Edits to a minibinder against a Rap1a immunity protein

The target is a Rap1a immunity protein domain-containing protein from Chromatiaceae.

Target sequence: MSVLRLPAMSLTAFFAAAVYALPASALQESNFNYETTEDLYQVCSVDPKEESSLPAVYACRAFIEATVQYHDAISDRKSMKRLICYPKGATIEGARTLFLDWARKNAANAQRMQEMPVVGLVRALAEKHPCK

Starting binder sequence: DDDDDDDDDEEEYMKILDMIVLLIAAVKLLRLALENGSGNEKQIEKIIRIAKRMIRSAIRRFS

Predicted complex (target, then binder):
């Protein structure tokens, strides 16, 4: 044993991993452009109990309300196909929960998460509440 | 199976829905800001900024 095996441990690698580990935990201003389903997922994932999150909470709710209200309005016309059949008593908060659960399950599906936000939201709601 | 026609109709429906939903959501946020104008100024400014971003995004989709 003429040479002690010195552990060639490099501590600098830890810095890179820590930086990379923060991608989706922080809400970005560009998420409010609502370009993708990932953007909606980020906006809707904020903690509604945090006061600093209130604008994002309202933005999430407004988007879901708008989607539901408009889909219902055009689906009552004969020429439009209904995509979502809500159970009685469905709520906007319930829809948010369903979307977040769906988005978490689909988070690695880049094709789905890069679609328009309304597409992701409708997929999530229609999966849980399909029309017969 | 006629995928092109069915896909085009559903995609066209979804594009129209996405654009209109953004505009409706933006109006909802602007109404909220007006109704709560005496509230936290920083929060209200952010709500208005978000509504403006939604409108810009809807216009980009229209183009």
């Amino acid at each position: 044993m003429s040479v002690l095996r010195l552990p060639a441990m490099s501590l600098t690698a830890f810095f890179a991993a820590a930086v990379y580990a923060l991608p989706a935990s922080a809400l970005q201003e560009s998420n409010f452009n609502y370009e993708t389903t990932e953007d909606l997922y980020q906006v809707c994932s904020v903690d509604p109990k945090e006061e600093s999150s209130l604008p994002a909470v309202y933005a999430c709710r407004a988007f879901i309300e708008a989607t539901v209200q408009y889909h219902d309005a055009i689906s009552d016309r004969k020429s439009m196909k209904r995509l979502i059949c809500y159970p009685k008593g469905a709520t906007i908060e319930g829809a948010r929960t369903l979307f977040l659960d769906w988005a978490r399950k689909n988070a690695a599906n880049a094709q789905r998460m890069q679609e328009m936000p309304v597409v992701g939201l409708v997929r999530a709601l229609a999966e849980k509440h399909p029309c017969k | 199976d006629d995928d092109d026609d069915d896909d085009d109709d559903e995609e066209e429906y979804m594009k129209i829905l996405d654009m209109i939903v953004l505009l409706i959501a933006a109006v909802k946020l602007l109404r909220l800001a007006l109704e709560n104008g005496s509230g936290n100024e920083k929060q209200i400014e952010k709500i208005i900024r978000i509504a403006k971003r939604m409108i810009r995004s809807a216009i980009r989709r229209f183009s």

All structures and binding effects described here are computational predictions, not experimental measurements.

1. The binder variant L17V, K28W, Q43V, M54G is predicted to perform far worse than the starting design. No reliable complex emerges. The edits remove K28's salt bridge to target E65, strip away the side chain that met target Y34 and A59, and alter positions facing target Y70 and P55, so the cause cannot be singled out. The start remains the working design.

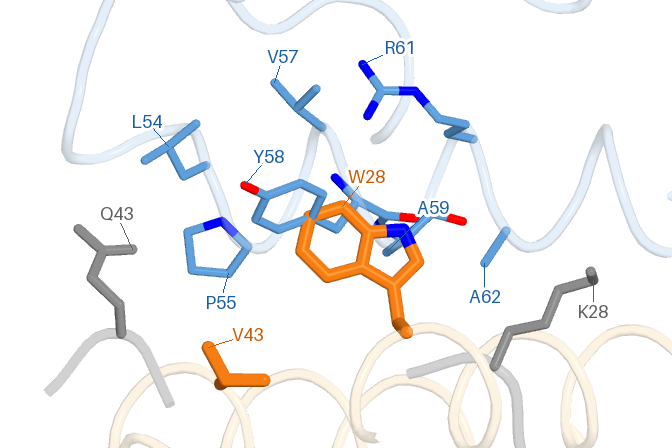
K28W and Q43V laid onto the earlier design's pose near target L54, P55, Y58 and A62, with old side chains gray, new ones orange and target residues blue. Only one of the repeated predictions is pictured each time, with dashes for its possible hydrogen bonds; some don't hold up in repeat predictions, and the text doesn't count them.

2. One would expect the K15Q, L17T, A25F variant to bind much more weakly than the working design. Its placement is uncertain. K15 lay against target M116 and L17 against target Y70 and V118. A25 sat on target A62 and F63, where a phenyl ring may lack room.

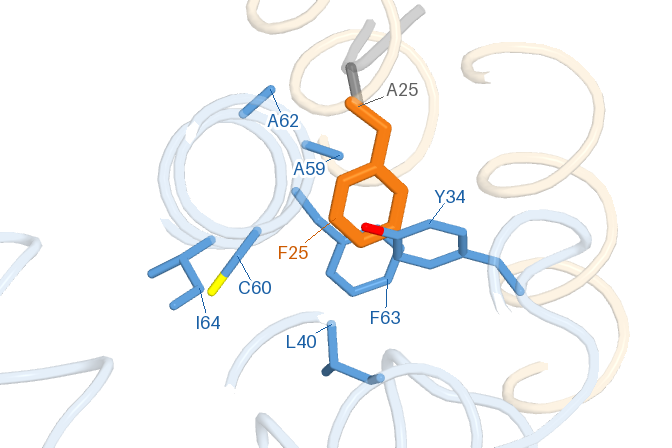
A25F laid onto the earlier design's pose near target Y34, A62 and F63.

3. With L17R and I50A, predicted binding suffers greatly. The binder finds no dependable position. Arginine brings charge to a site facing target Y70 and V118, while alanine withdraws nonpolar bulk from target F32, P55 and A59; either could be costly.

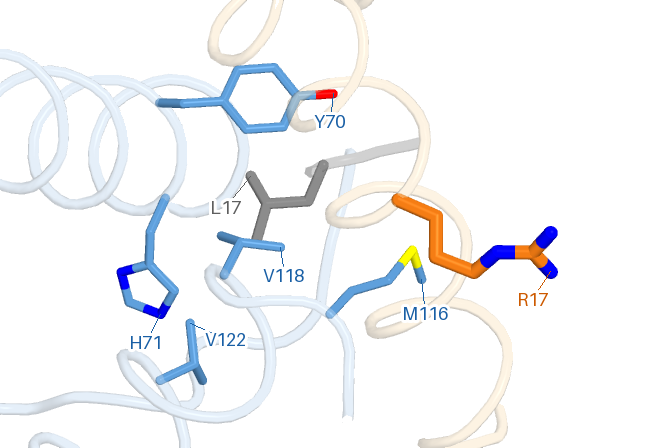
L17R beside target Y70, H71 and V118.

4. Introduced into the working design, Y13K, L29N and K46Q produce a large loss in computed binding. The arrangement is again unresolved. Polar side chains replace those that covered target I74, M80 and L83 (Y13) and target Y58, A59 and A62 (L29), plausibly a poor match for these nonpolar surfaces.

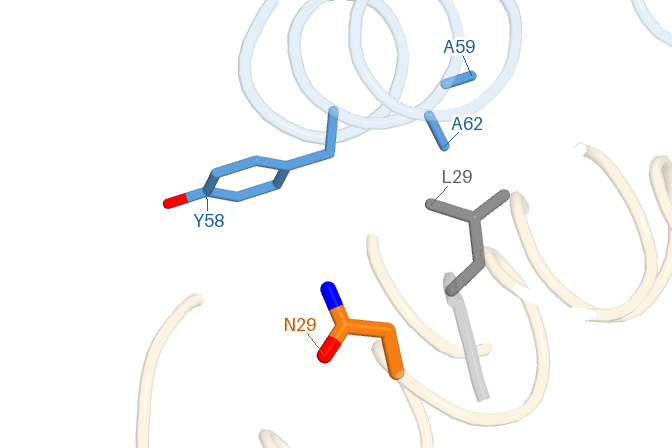
L29N laid onto the earlier design's pose near target Y58, A59 and A62.

5. The I47V, R53W, R60N variant marks a steep predicted regression. V47 keeps target P55 but loses Y58. W53 still rests on target E29 and F32, yet gives up the salt bridge to E29 and the hydrogen bond to N33, and N60 loses the bridge to target E35. These acidic residues may need positive partners.

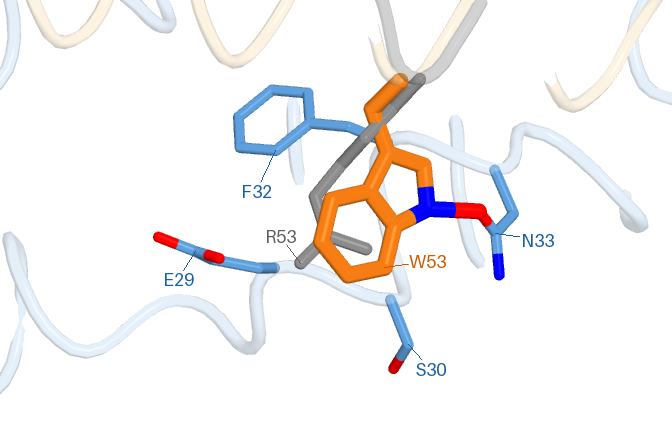
R53W beside target E29, F32 and N33.

6. The Y13L, I20F, K46M, S57A form is predicted to perform better than the working design, and replaces it. L13 retains target I74 and M80 but not L83, F20 stays on target Y70, and M46 keeps target P55 but not F32. A57 trades a backbone hydrogen bond for packing at target N33. Binder R53 adds a hydrogen bond to target E29's backbone, but no single change clearly explains the gain.

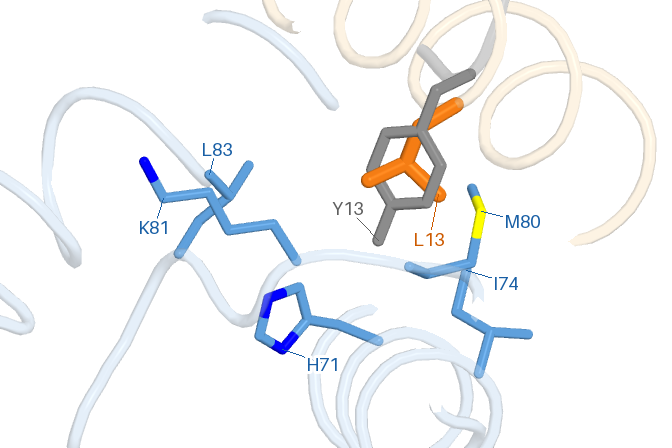
Y13L beside target I74, M80 and L83.

7. One would expect the F20I, L32I, Q43H variant to bind more tightly, and it becomes the working design. Position 20 reverts to isoleucine, still on target Y70, and I32 keeps target Y58. H43 preserves the hydrogen bond to target E51's backbone and the contacts with L54 and P55, while also lying against E51. That added packing may help, as may binder D18's fresh contacts with target V118.

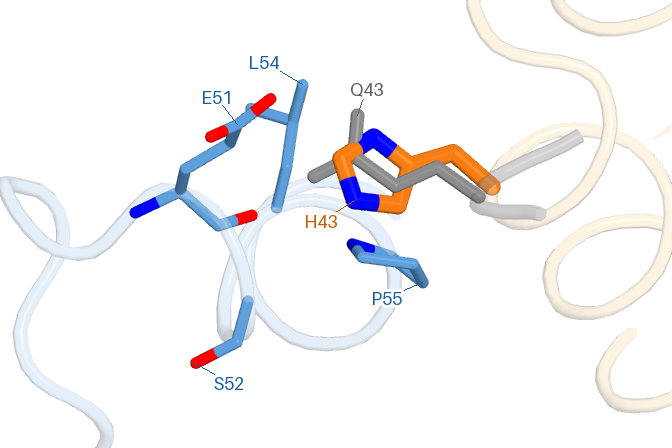
Q43H beside target E51, L54 and P55.

8. With I24L and A25P, modelled binding suffers severely. No credible complex forms. I24 touched target A66 and Y70, and A25 target A62. Proline lacks the amide hydrogen that a helix needs, so distortion of the binder's first helix is a likely cause.

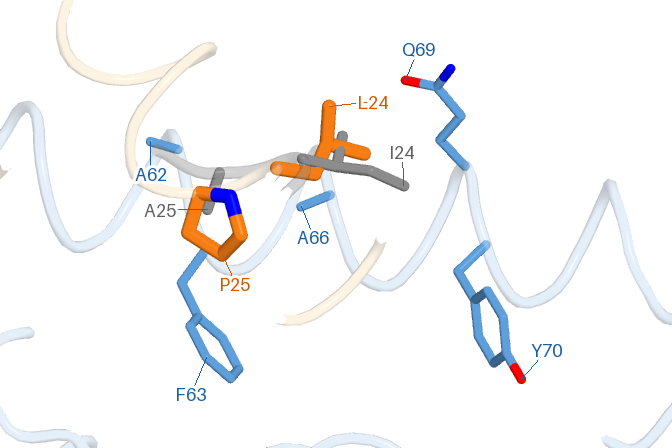
A25P and I24L beside target A62, F63, A66 and Y70.

9. Introduced together, L17F and R61I produce a gain in predicted binding and are carried forward. Where leucine touched only target Y70, F17 reaches target T67, Y70, H71, M80, V118 and V122. I61 gives up a hydrogen bond to target Y34's backbone and makes no lasting contact. The ring filling this largely nonpolar pocket is the likelier source of the gain, though it is not tested alone.

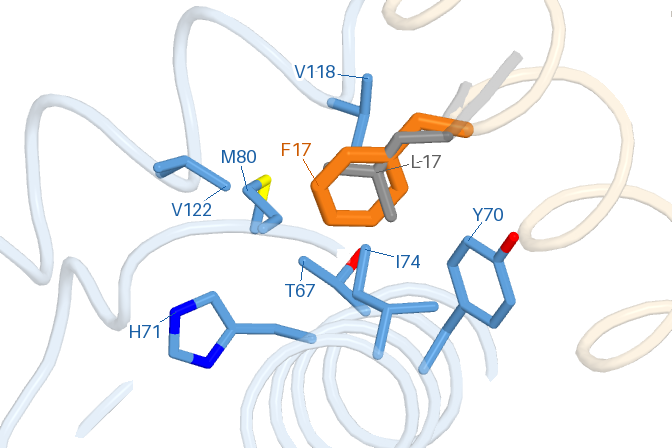
L17F among target T67, Y70, H71, M80, V118 and V122.

10. The I20M, V21L variant is a large predicted step back from the working design. M20 stays on target Y70. L21 keeps valine's contacts with target F63, A66 and T67 and extends to Y70 and V118, while binder F17 loses target T67, H71 and V122. The larger residue appears to crowd the neighbouring ring.

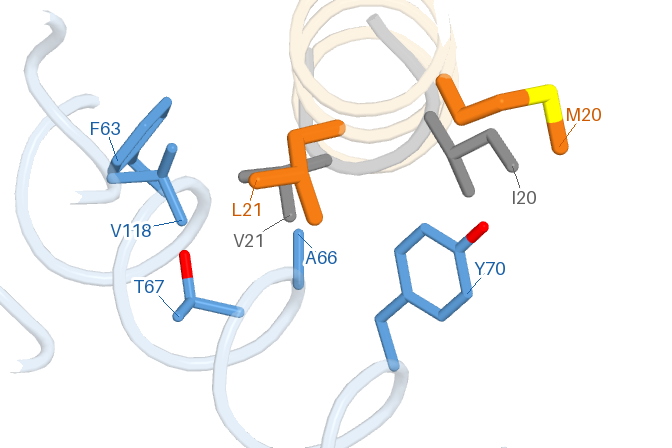
V21L and I20M beside target F63, T67, Y70 and V118.

11. The D7E, V21I form is computed to perform worse than the working design. Position 7 stays clear of the target. I21 also spreads to target Y70 and V118, and binder F17 gains target I74 but loses T67, H71 and V122. Even one extra carbon may be enough to displace the ring.

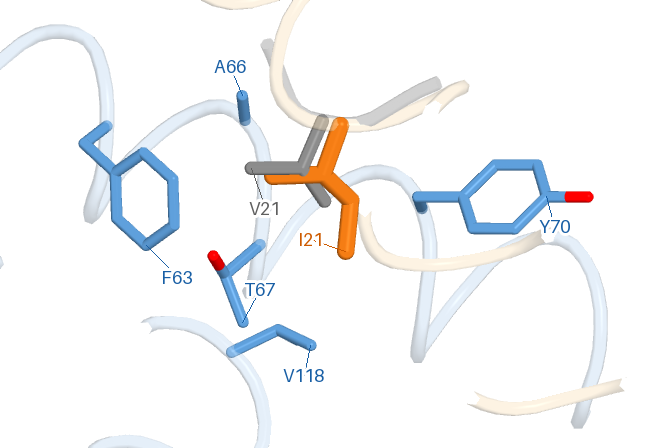
V21I beside target F63, A66, T67, Y70 and V118.

12. One would expect the I20V, L22M, I24Y, R49Q variant to bind far more weakly. V20 keeps target Y70, M22 exchanges target F63 for P117, and Q49 loses a marginal contact with target E29. Y24 adds a hydrogen bond to target Q69. Losing F63 may matter, but the contacts hardly explain so large a drop.

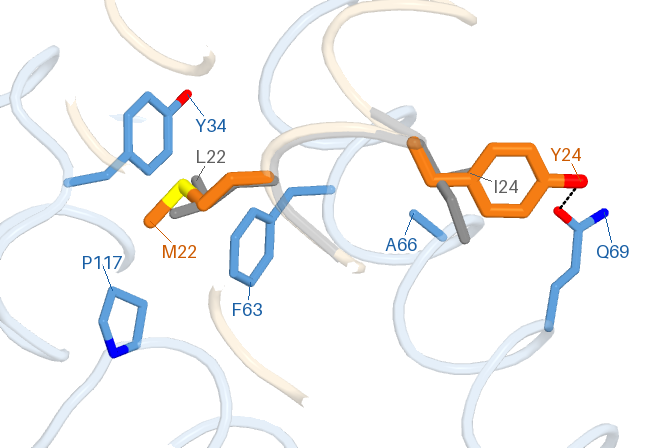
L22M and I24Y near target Y34, F63, Q69 and P117, with the old binder laid onto the new pose.

13. With F17P, L22R, I24N and K28M, predicted binding falls sharply. P17 touches only target Y70, vacating the pocket and probably straining the helix. R22 leaves target F63 and bonds to the backbone of N33 and Y34, N24 sets a polar group against target A66, and M28 forfeits the polar links to target E65 and Q69. New contacts elsewhere, including a salt bridge from binder E10 to target R123, evidently do not compensate.

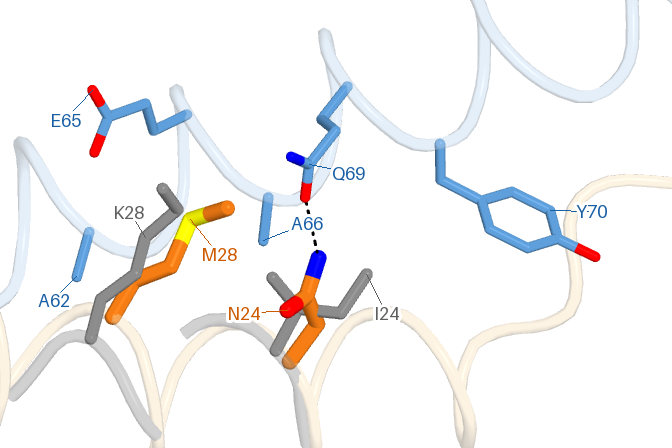
K28M and I24N beside target A62, E65, A66 and Q69.

14. Introduced into the working design, D18G, I24E, A25L and R53N produce a heavy loss in computed binding. The complex cannot be placed reliably. Glycine removes the side chain that met target M116 and V118, glutamate puts charge near target A66, and leucine may crowd target A62. Asparagine cannot reproduce R53's salt bridge to target E29.

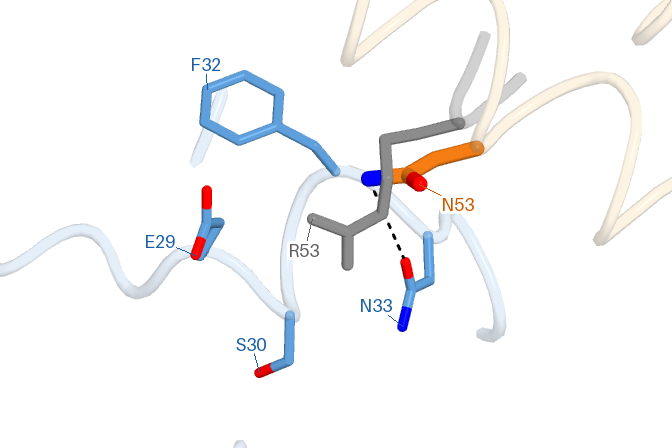
R53N beside target E29, F32 and N33.

15. The D18L, R31Q, A58G variant is a predicted regression. L18 adds target F63 and P117 to M116 and V118, while binder positions 31 and 58 stay off the target. Binder R53 and R60 lose hydrogen bonds to the target backbone, perhaps because glycine loosens their helix.

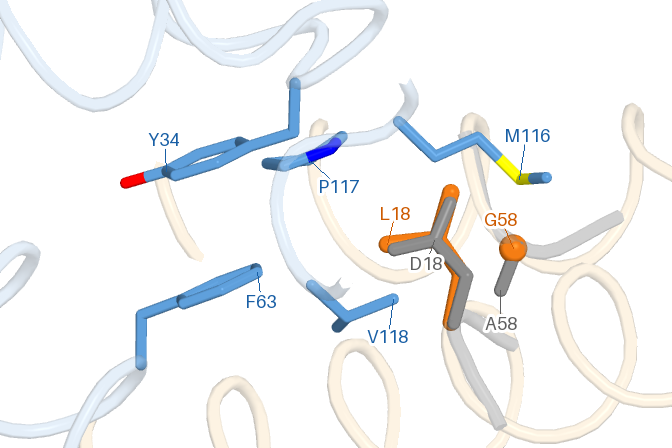
D18L and A58G, with target Y34, F63, M116, P117 and V118.

16. The L13K, V21I form is modelled to perform worse than the working design. Position 13 has no persistent contact before or after the edit. I21 again reaches target Y70 and V118 as binder F17 loses target T67 and V122, consistent with crowding.

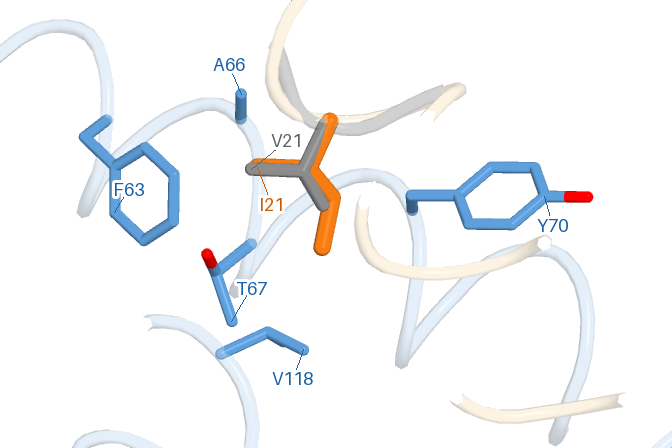
V21I beside target F63, T67, Y70 and V118.

17. One would expect the F17I, V21I, S38V variant to bind more weakly. Of the ring's partners, I17 retains only target Y70. I21's added contacts with target Y70 and V118, and V38's grazing of target L54 and Y58, apparently cannot replace a filled pocket.

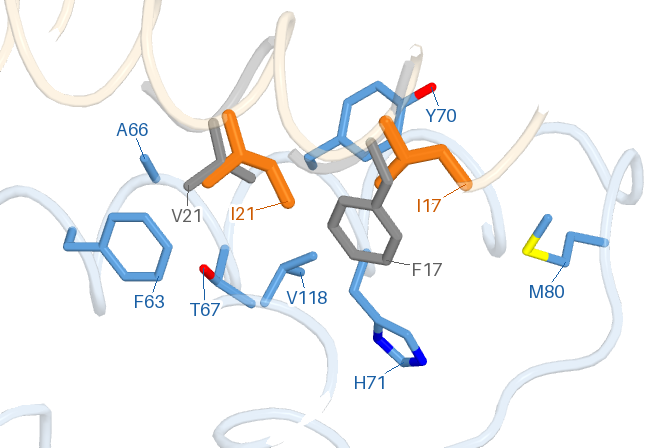
V21I and F17I beside target T67, Y70, H71, M80 and V118.

18. With D1N, D8T and M14I, predicted binding is essentially unaffected, and the working design is kept. Positions 1 and 8 do not engage the target. I14 meets target M116 instead of V119, and binder F17 exchanges target V122 for I74, swaps that seem to cost little.

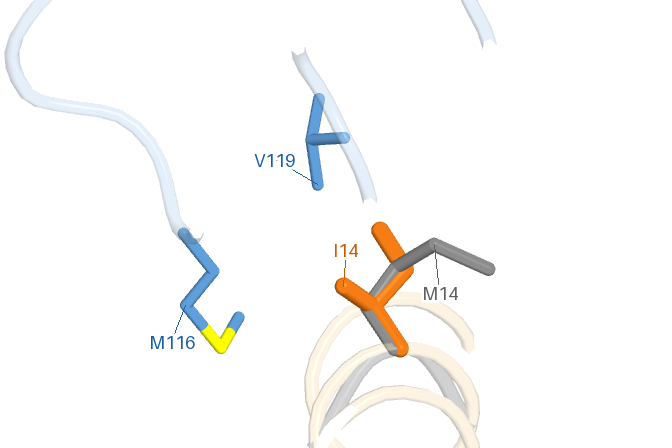
M14I beside target M116 and V119.

19. Introduced into the working design, M14I and V21I produce a loss in predicted binding. I14 again moves to target M116, and I21 reaches target Y70 and V118, while binder F17 gains target I74 but loses T67, H71 and V118. Since M14I was tolerated in the previous variant, V21I is the probable cause.

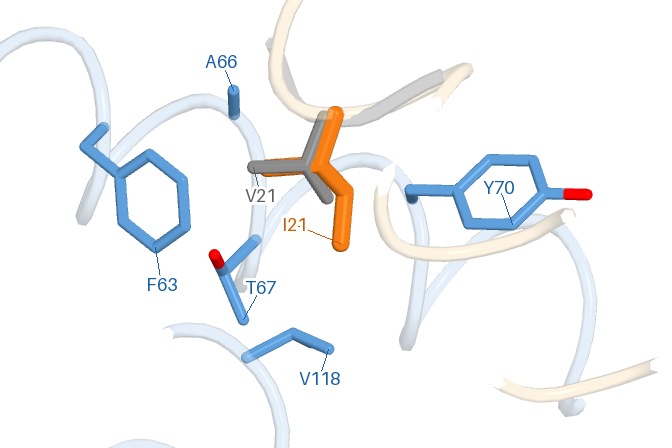
V21I among target F63, A66, T67, Y70 and V118.

The best design overall is variant 9, which carries Y13L, L17F, L32I, Q43H, K46M, S57A and R61I. It is predicted to bind far better than the start, with a confidently modelled interface.

Final binder sequence: DDDDDDDDDEEELMKIFDMIVLLIAAVKLLRIALENGSGNEKHIEMIIRIAKRMIRAAIRIFS

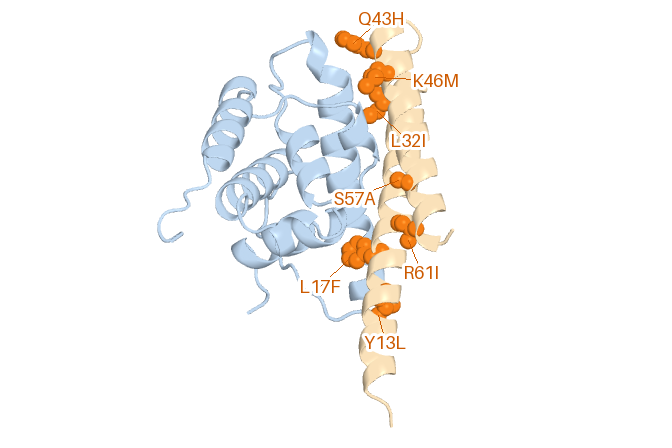
The final complex, with the target pale blue, the binder pale orange and side chains that differ from the start as orange spheres.

The predictions favor a nonpolar binder face with closely matched side-chain sizes. Position 17 suits phenylalanine, which fills the pocket around target T67, Y70, H71, M80, V118 and V122, while position 21 suits valine, small enough to leave that ring room. Alanine at 25 fits against target A62. Aliphatic residues at 22, 24, 29, 47, 50 and 54 cover target F32, Y34, P55, Y58, A59, F63 and A66.

Around this core, the favored design pairs binder K28, R53 and R60 with target E65, E29 and E35, and binder H43 with the backbone of target E51. Most of these preferences rest on combined edits and remain inferences. The predictions argue against enlarging positions 21 or 25, putting proline in the first helix, placing polar groups on the nonpolar face and removing the salt bridges. Added contacts appear to be of little use when they unseat F17.